Researcher: The target is phosphopantetheine adenylyltransferase from Bacteroidales, an enzyme of coenzyme A synthesis.

Its sequence: MKERRIGVYAGSFDPFTIGHANIVRRALEVVDELHIVLGHNIQKHSFHTVDDRLEDIRGLYADNPRIVVVSHQGIIAQYASQHDAILIRGLRNVADLESERAMAEVNKERFGVETFCLFSESKYSYVSSSLVRELAAFGEDYSEYIPKREEIYGY

The starting minibinder: MPRPIKPFTPEFLDIIFGNPGLLAHYLEPGEDDILEAAKSDDPAVRAAAKERFLELDREQLARQ

Predicted starting complex, target first:
Amino acid sequence: MKERRIGVYAGSFDPFTIGHANIVRRALEVVDELHIVLGHNIQKHSFHTVDDRLEDIRGLYADNPRIVVVSHQGIIAQYASQHDAILIRGLRNVADLESERAMAEVNKERFGVETFCLFSESKYSYVSSSLVRELAAFGEDYSEYIPKREEIYGY
Amino acid sequence: MPRPIKPFTPEFLDIIFGNPGLLAHYLEPGEDDILEAAKSDDPAVRAAAKERFLELDREQLARQ
Repeated sequence: MKERRIGVYAGSFDPFTIGHANIVRRALEVVDELHIVLGHNIQKHSFHTVDDRLEDIRGLYADNPRIVVVSHQGIIAQYASQHDAILIRGLRNVADLESERAMAEVNKERFGVETFCLFSESKYSYVSSSLVRELAAFGEDYSEYIPKREEIYGY
Repeated sequence: MPRPIKPFTPEFLDIIFGNPGLLAHYLEPGEDDILEAAKSDDPAVRAAAKERFLELDREQLARQ
């Protein structure tokens, strides 16, 4: 019996950043297949629709058969359970650790899904979608925080 | 291998209804009214939101 290990990395990704790319690369070291899942509970945004975000992320990983990029209109833990997957979470700091622990506990108890947390590397700790959106709102250059397809596994 | 979901524990229900950011992770599309009611200053409105959530959860558990 051969098991294929599937991971689920979910978020708004508005936009997808080099910090997210770092987590994806590291997750691929521990899973055979990774689903990058855009949650649909996100309000419409002036910069990036769900379709634009999907297209952008799919373009970054187009040559990688181990990566599946989708949107999901429901509970992410249920999606992970349906695919017999683990949840992958990036942790930037310890401030949110208690809420992440609580979610991990219920996701295991209710959905039978394990959660693996990857701590953000210090060089990416200041990178966030919020930072990018703020820079864009002020007309500032945010291009250094957006991954490039030709360098996608270097972050 | 899919497995049936289990009921929320009472402890977790208290946590998510005290924290709308966490509750949002456990709502289906079209359940935004539950999220808004859970944020109300009125305890009766918050209690009704929890009861509505549990009613929907019972229906989901029954369908599996």

Where do they meet?

Modeller: Mainly along the target's helix from S99 to F111, with a loop around I75 nearby. Every structure and binding outcome here is computed rather than measured.

Researcher: If the binder carried K6->H and H25->I, would its binding get stronger?

Modeller: No, it is predicted to weaken greatly. The binder's K6 holds the target's R110 through backbone hydrogen bonds, while H6 only rests against E109. Position 25, in the binder's second helix, trades the target's M103 for I76. The lost backbone pairing may matter, but neither change is isolated.

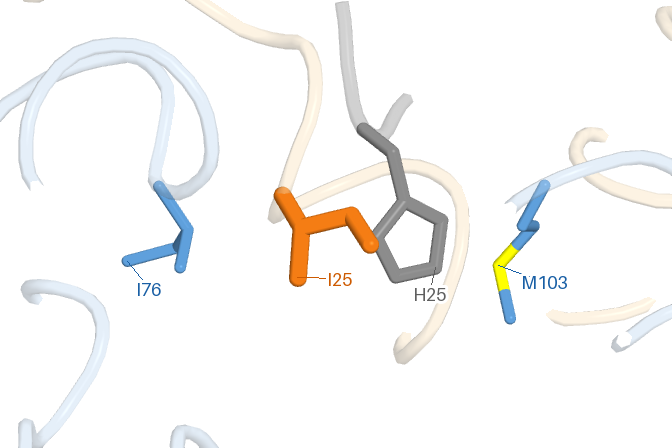
H25->I near the target's I76 and M103, with the old side chain gray, the new one orange and target residues blue. Each close-up shows one of several predicted models, with close polar atoms joined by dashes; the text follows the consensus of the predictions, so the two can differ.

Researcher: Will the target be bound less tightly after I16->F and L22->I?

Modeller: No, more tightly, the prediction says. In the binder's first helix, I16 has no steady contact, but the larger F16 reaches the target's V106, plausibly burying more nonpolar surface. I22 keeps leucine's contacts with the target's S99 and M103. Both changes enter the running best.

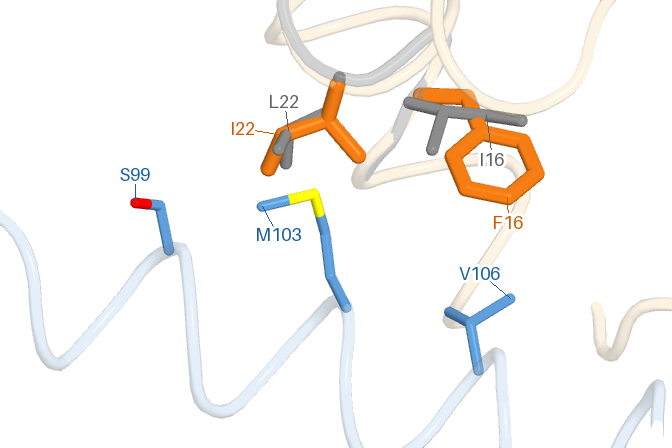
L22->I and I16->F with the target's S99, M103 and V106.

Researcher: What happens to binding with Y26->I, E28->N and D57->R?

Modeller: It likely falls sharply, and the binder cannot be placed reliably. The changes remove Y26's hydrogen bonds to the target's M103 and N107, replace E28 beside its I75, and turn D57's salt bridge with its R110 into a possible repulsion. Any could contribute.

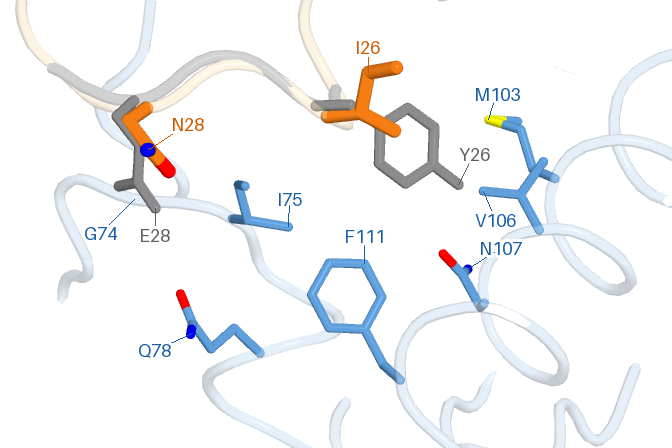
Y26->I and E28->N laid onto the earlier pose, with the target's G74, I75, Q78, M103, V106, N107 and F111.

Researcher: True or false: with P4->K, I15->L and E31->Q, the binder no longer binds as well as the running best.

Modeller: False; it is predicted to bind better, and all three are kept. Loop positions 4 and 31 have no steady target contact before or after, and L15 lies against the target's A102 as I15 does. The contacts don't explain this gain.

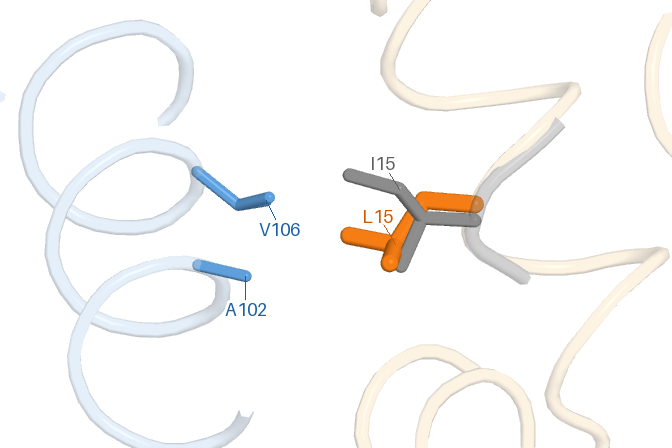
I15->L beside the target's A102 and V106.

Researcher: Gain, loss or no change from Y26->I alone?

Modeller: A large predicted loss. The tyrosine, in the binder's second helix, lies against the target's V106, N107 and F111 and hydrogen-bonds to N107. Isoleucine only grazes the surface, presumably because it is shorter and has no hydroxyl. The binder's F8 also loses V106.

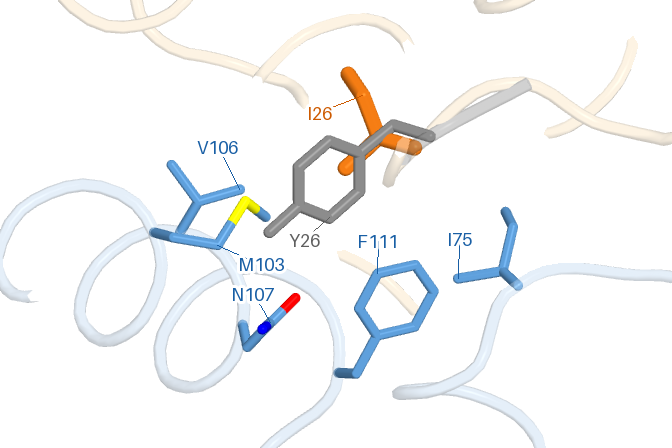
Y26->I with the target's I75, M103, V106, N107 and F111.

Researcher: Would K6->R, P7->Q and L61->F strengthen binding?

Modeller: No, it is expected to weaken. R6 keeps the backbone bonds to the target's R110 and adds a salt bridge to E109. Q7 skims R110 as proline does, F61 loses leucine's faint contact there, and the binder's R3 loses its hydrogen bond to the target's G112. An added salt bridge guarantees nothing.

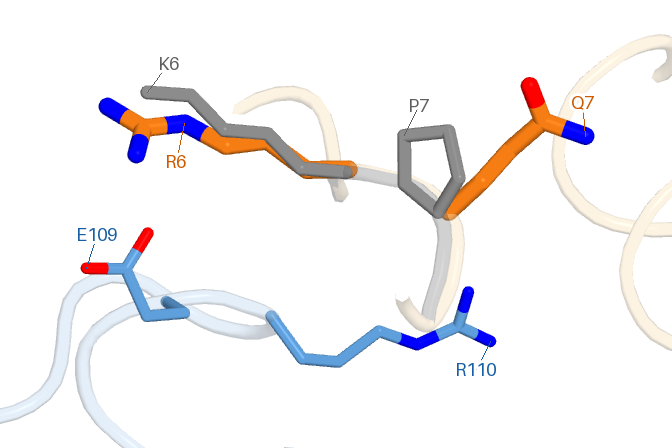
K6->R and P7->Q near the target's E109 and R110.

Researcher: Will the target be held less tightly after F12->H?

Modeller: No, more tightly in the model, so H12 joins the running best. Phenylalanine, in the binder's first helix, touches the target's E105, V106 and E109. Histidine gives up E105, keeps the others and hydrogen-bonds to E109. A polar ring probably suits this acidic edge better.

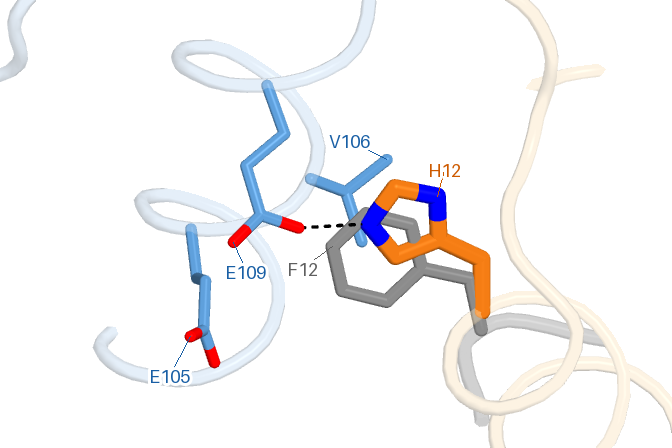
F12->H with the target's E105, V106 and E109.

Researcher: What happens to binding in the F8->D variant?

Modeller: It likely drops steeply, with no dependable placement of the binder. F8, in the binder's opening loop, covers the target's V106 and R110. Aspartate probably offers too little nonpolar surface, and brings negative charge near the target's E105 and E109.

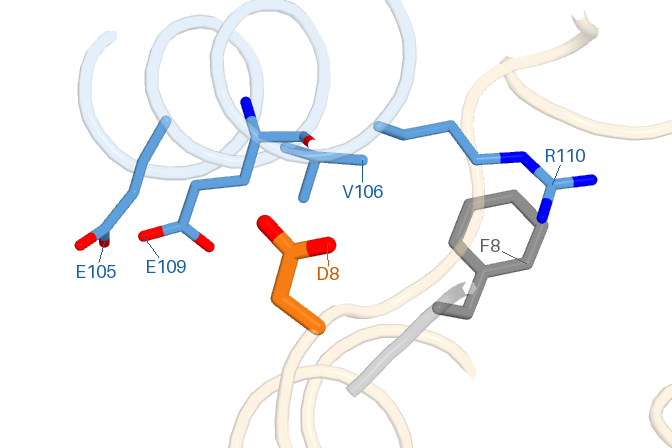
F8->D laid onto the earlier pose, with the target's E105, V106, E109 and R110.

Researcher: True or false: with L15->I, I22->L and H25->Q, the binder falls short of the running best.

Modeller: True, it is predicted to bind less well. Positions 15 and 22 return to their starting residues and still meet the target's A102, S99 and M103. Q25 only brushes the target's I75 and M103, whereas histidine sits against M103. The ring may fit better, though the reversions could matter too.

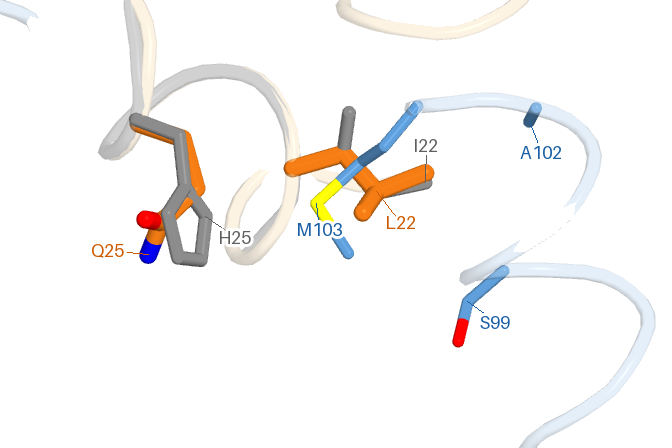
I22->L and H25->Q near the target's S99, A102 and M103.

Researcher: Gain, loss or no change from F16->Y and D57->E?

Modeller: A large computed loss. Y16 still touches the target's V106, and E57 still forms the salt bridge with R110. Elsewhere, small contacts appear, but the binder's F8 loses V106 and its R3 loses a salt bridge to the target's D84. The added hydroxyl or longer acid may unsettle the fit.

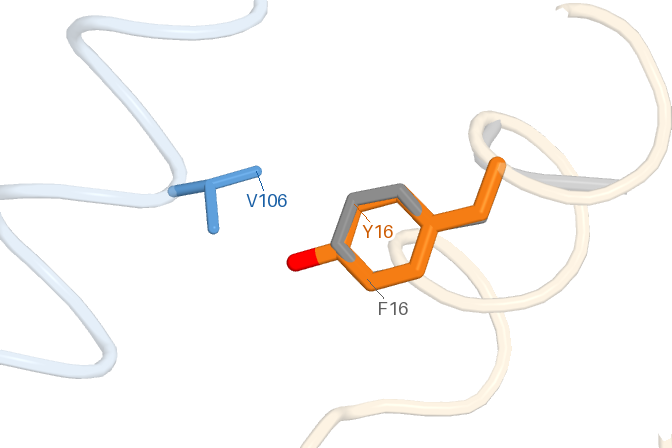
F16->Y beside the target's V106.

Researcher: If the binder carried P29->W and D57->N, would it bind more strongly?

Modeller: No, predicted binding weakens greatly, and the binder's position becomes uncertain. Bulky tryptophan replaces a rigid loop proline beside the target's Q73. In the binder's fourth helix, asparagine removes the charge that pairs with the target's R110. Either could be responsible.

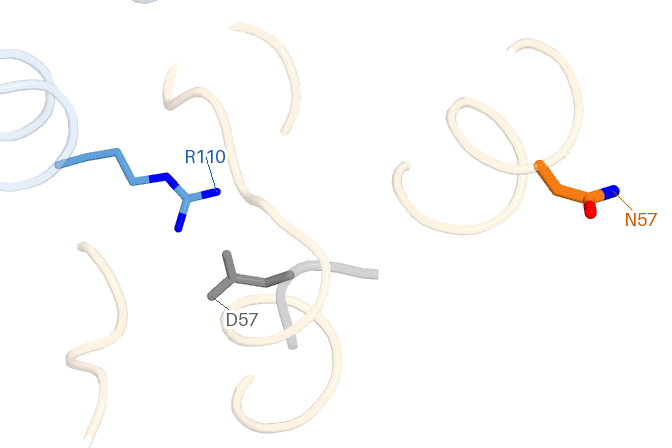
D57->N laid onto the earlier pose, beside the target's R110.

Researcher: Will binding be looser after P7->R, F8->L and E28->N?

Modeller: Yes, much looser in the prediction, and the binder shifts. R7 still just skims the target's R110. L8 keeps R110 but loses V106, and N28 swaps I75 for a hydrogen bond to G74's backbone. New contacts form elsewhere, but the binder's I5, H12 and H25 lose old ones. This fits a need for F8's ring without isolating it.

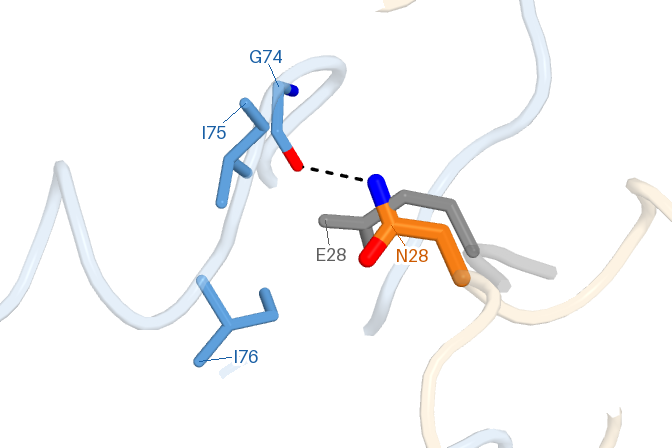
E28->N with the old binder laid onto the new pose, near the target's G74, I75 and I76.

Researcher: What happens to binding with Y26->H?

Modeller: It likely goes far down. Histidine keeps only the target's V106, losing F111 and the hydrogen bonds to N107 and M103's backbone. The binder's I22 also loses M103. A ring alone seems insufficient; the site probably needs tyrosine's reach and hydroxyl.

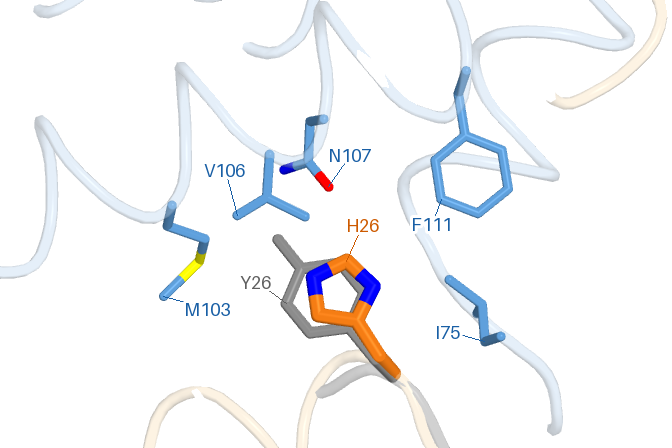
Y26->H with the target's I75, M103, V106, N107 and F111.

Researcher: True or false: with I5->V, L15->I and E28->T, the binder no longer matches the running best.

Modeller: True, it is modelled to bind far less well. V5 retains the target's R110 and F111, but I15 now hardly reaches A102, and T28 only grazes the loop around I75. Several slightly looser fits may add up.

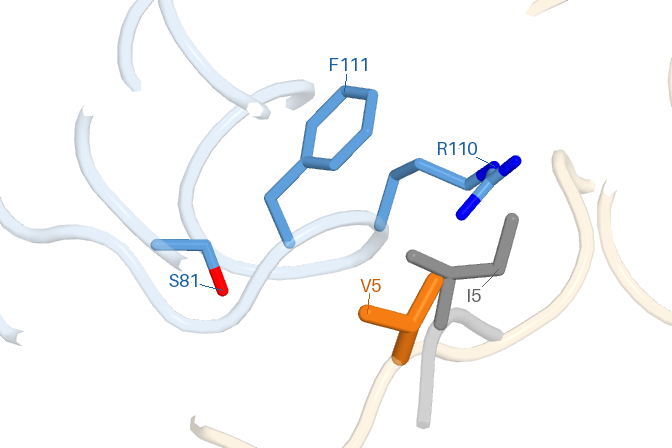
I5->V near the target's S81, R110 and F111.

Researcher: Gain, loss or no change from I5->W, L15->F and H25->W?

Modeller: A predicted loss. The larger rings touch more of the target: W5 reaches Q78, S81 and Q82, F15 adds M103 and V106, and W25 adds I42, I76 and R89. However, position 5 leaves R110, and the binder's R3 loses its hydrogen bond to G112. Wider contact may come at the cost of the opening loop's fit.

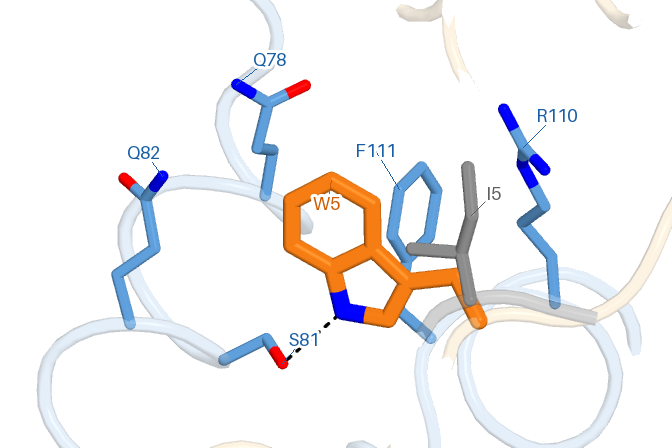
I5->W with the target's Q78, S81, Q82, R110 and F111.

Researcher: Would K6->R, H12->E and F16->I make binding stronger?

Modeller: No, it is predicted to be much weaker. R6 gains a salt bridge to the target's E109 but loses the backbone-to-backbone bond with R110. E12 loses histidine's hydrogen bond to E109 and may repel it. I16 no longer reaches the target's V106, which the binder's F8 also loses.

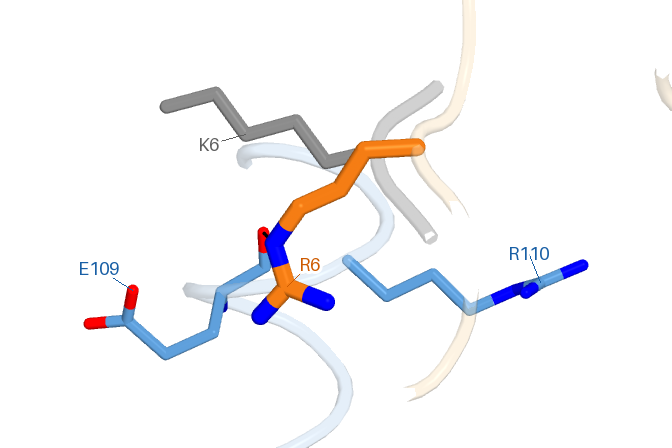
K6->R beside the target's E109 and R110.

Researcher: Which design is best overall?

Modeller: The one carrying P4->K, F12->H, I15->L, I16->F, L22->I and E31->Q. It is predicted to bind far better than the start, with a confidently modelled interface.

Its sequence: MPRKIKPFTPEHLDLFFGNPGILAHYLEPGQDDILEAAKSDDPAVRAAAKERFLELDREQLARQ

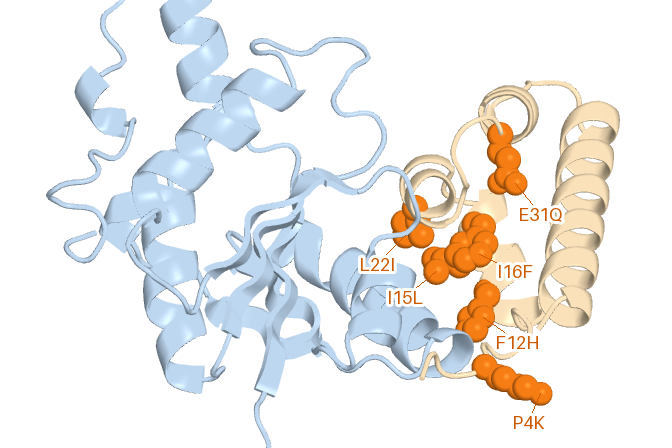
The final complex, with the target pale blue, the binder pale orange and side chains that differ from the start as orange spheres.

Researcher: What does this target want from a binder?

Modeller: The predictions favor nonpolar cover for its helix, with polar partners at the edges. Single changes give the clearest evidence: the binder's Y26 for hydrogen bonds to the target's M103 and N107, F8 over V106 and R110, and H12 as a polar ring beside E109.

Grouped changes suggest keeping the binder's F16 against V106, L15 against A102, and I22 and H25 against M103. They also favor D57's negative charge beside R110, E28 and P29 along the target's loop, and an opening loop whose R3, I5 and K6 hold D84 and R110 through G112.

The predictions argue against shortening Y26 or making position 8 acidic and, less directly, against removing D57's charge or adding bulk merely to touch more of the target.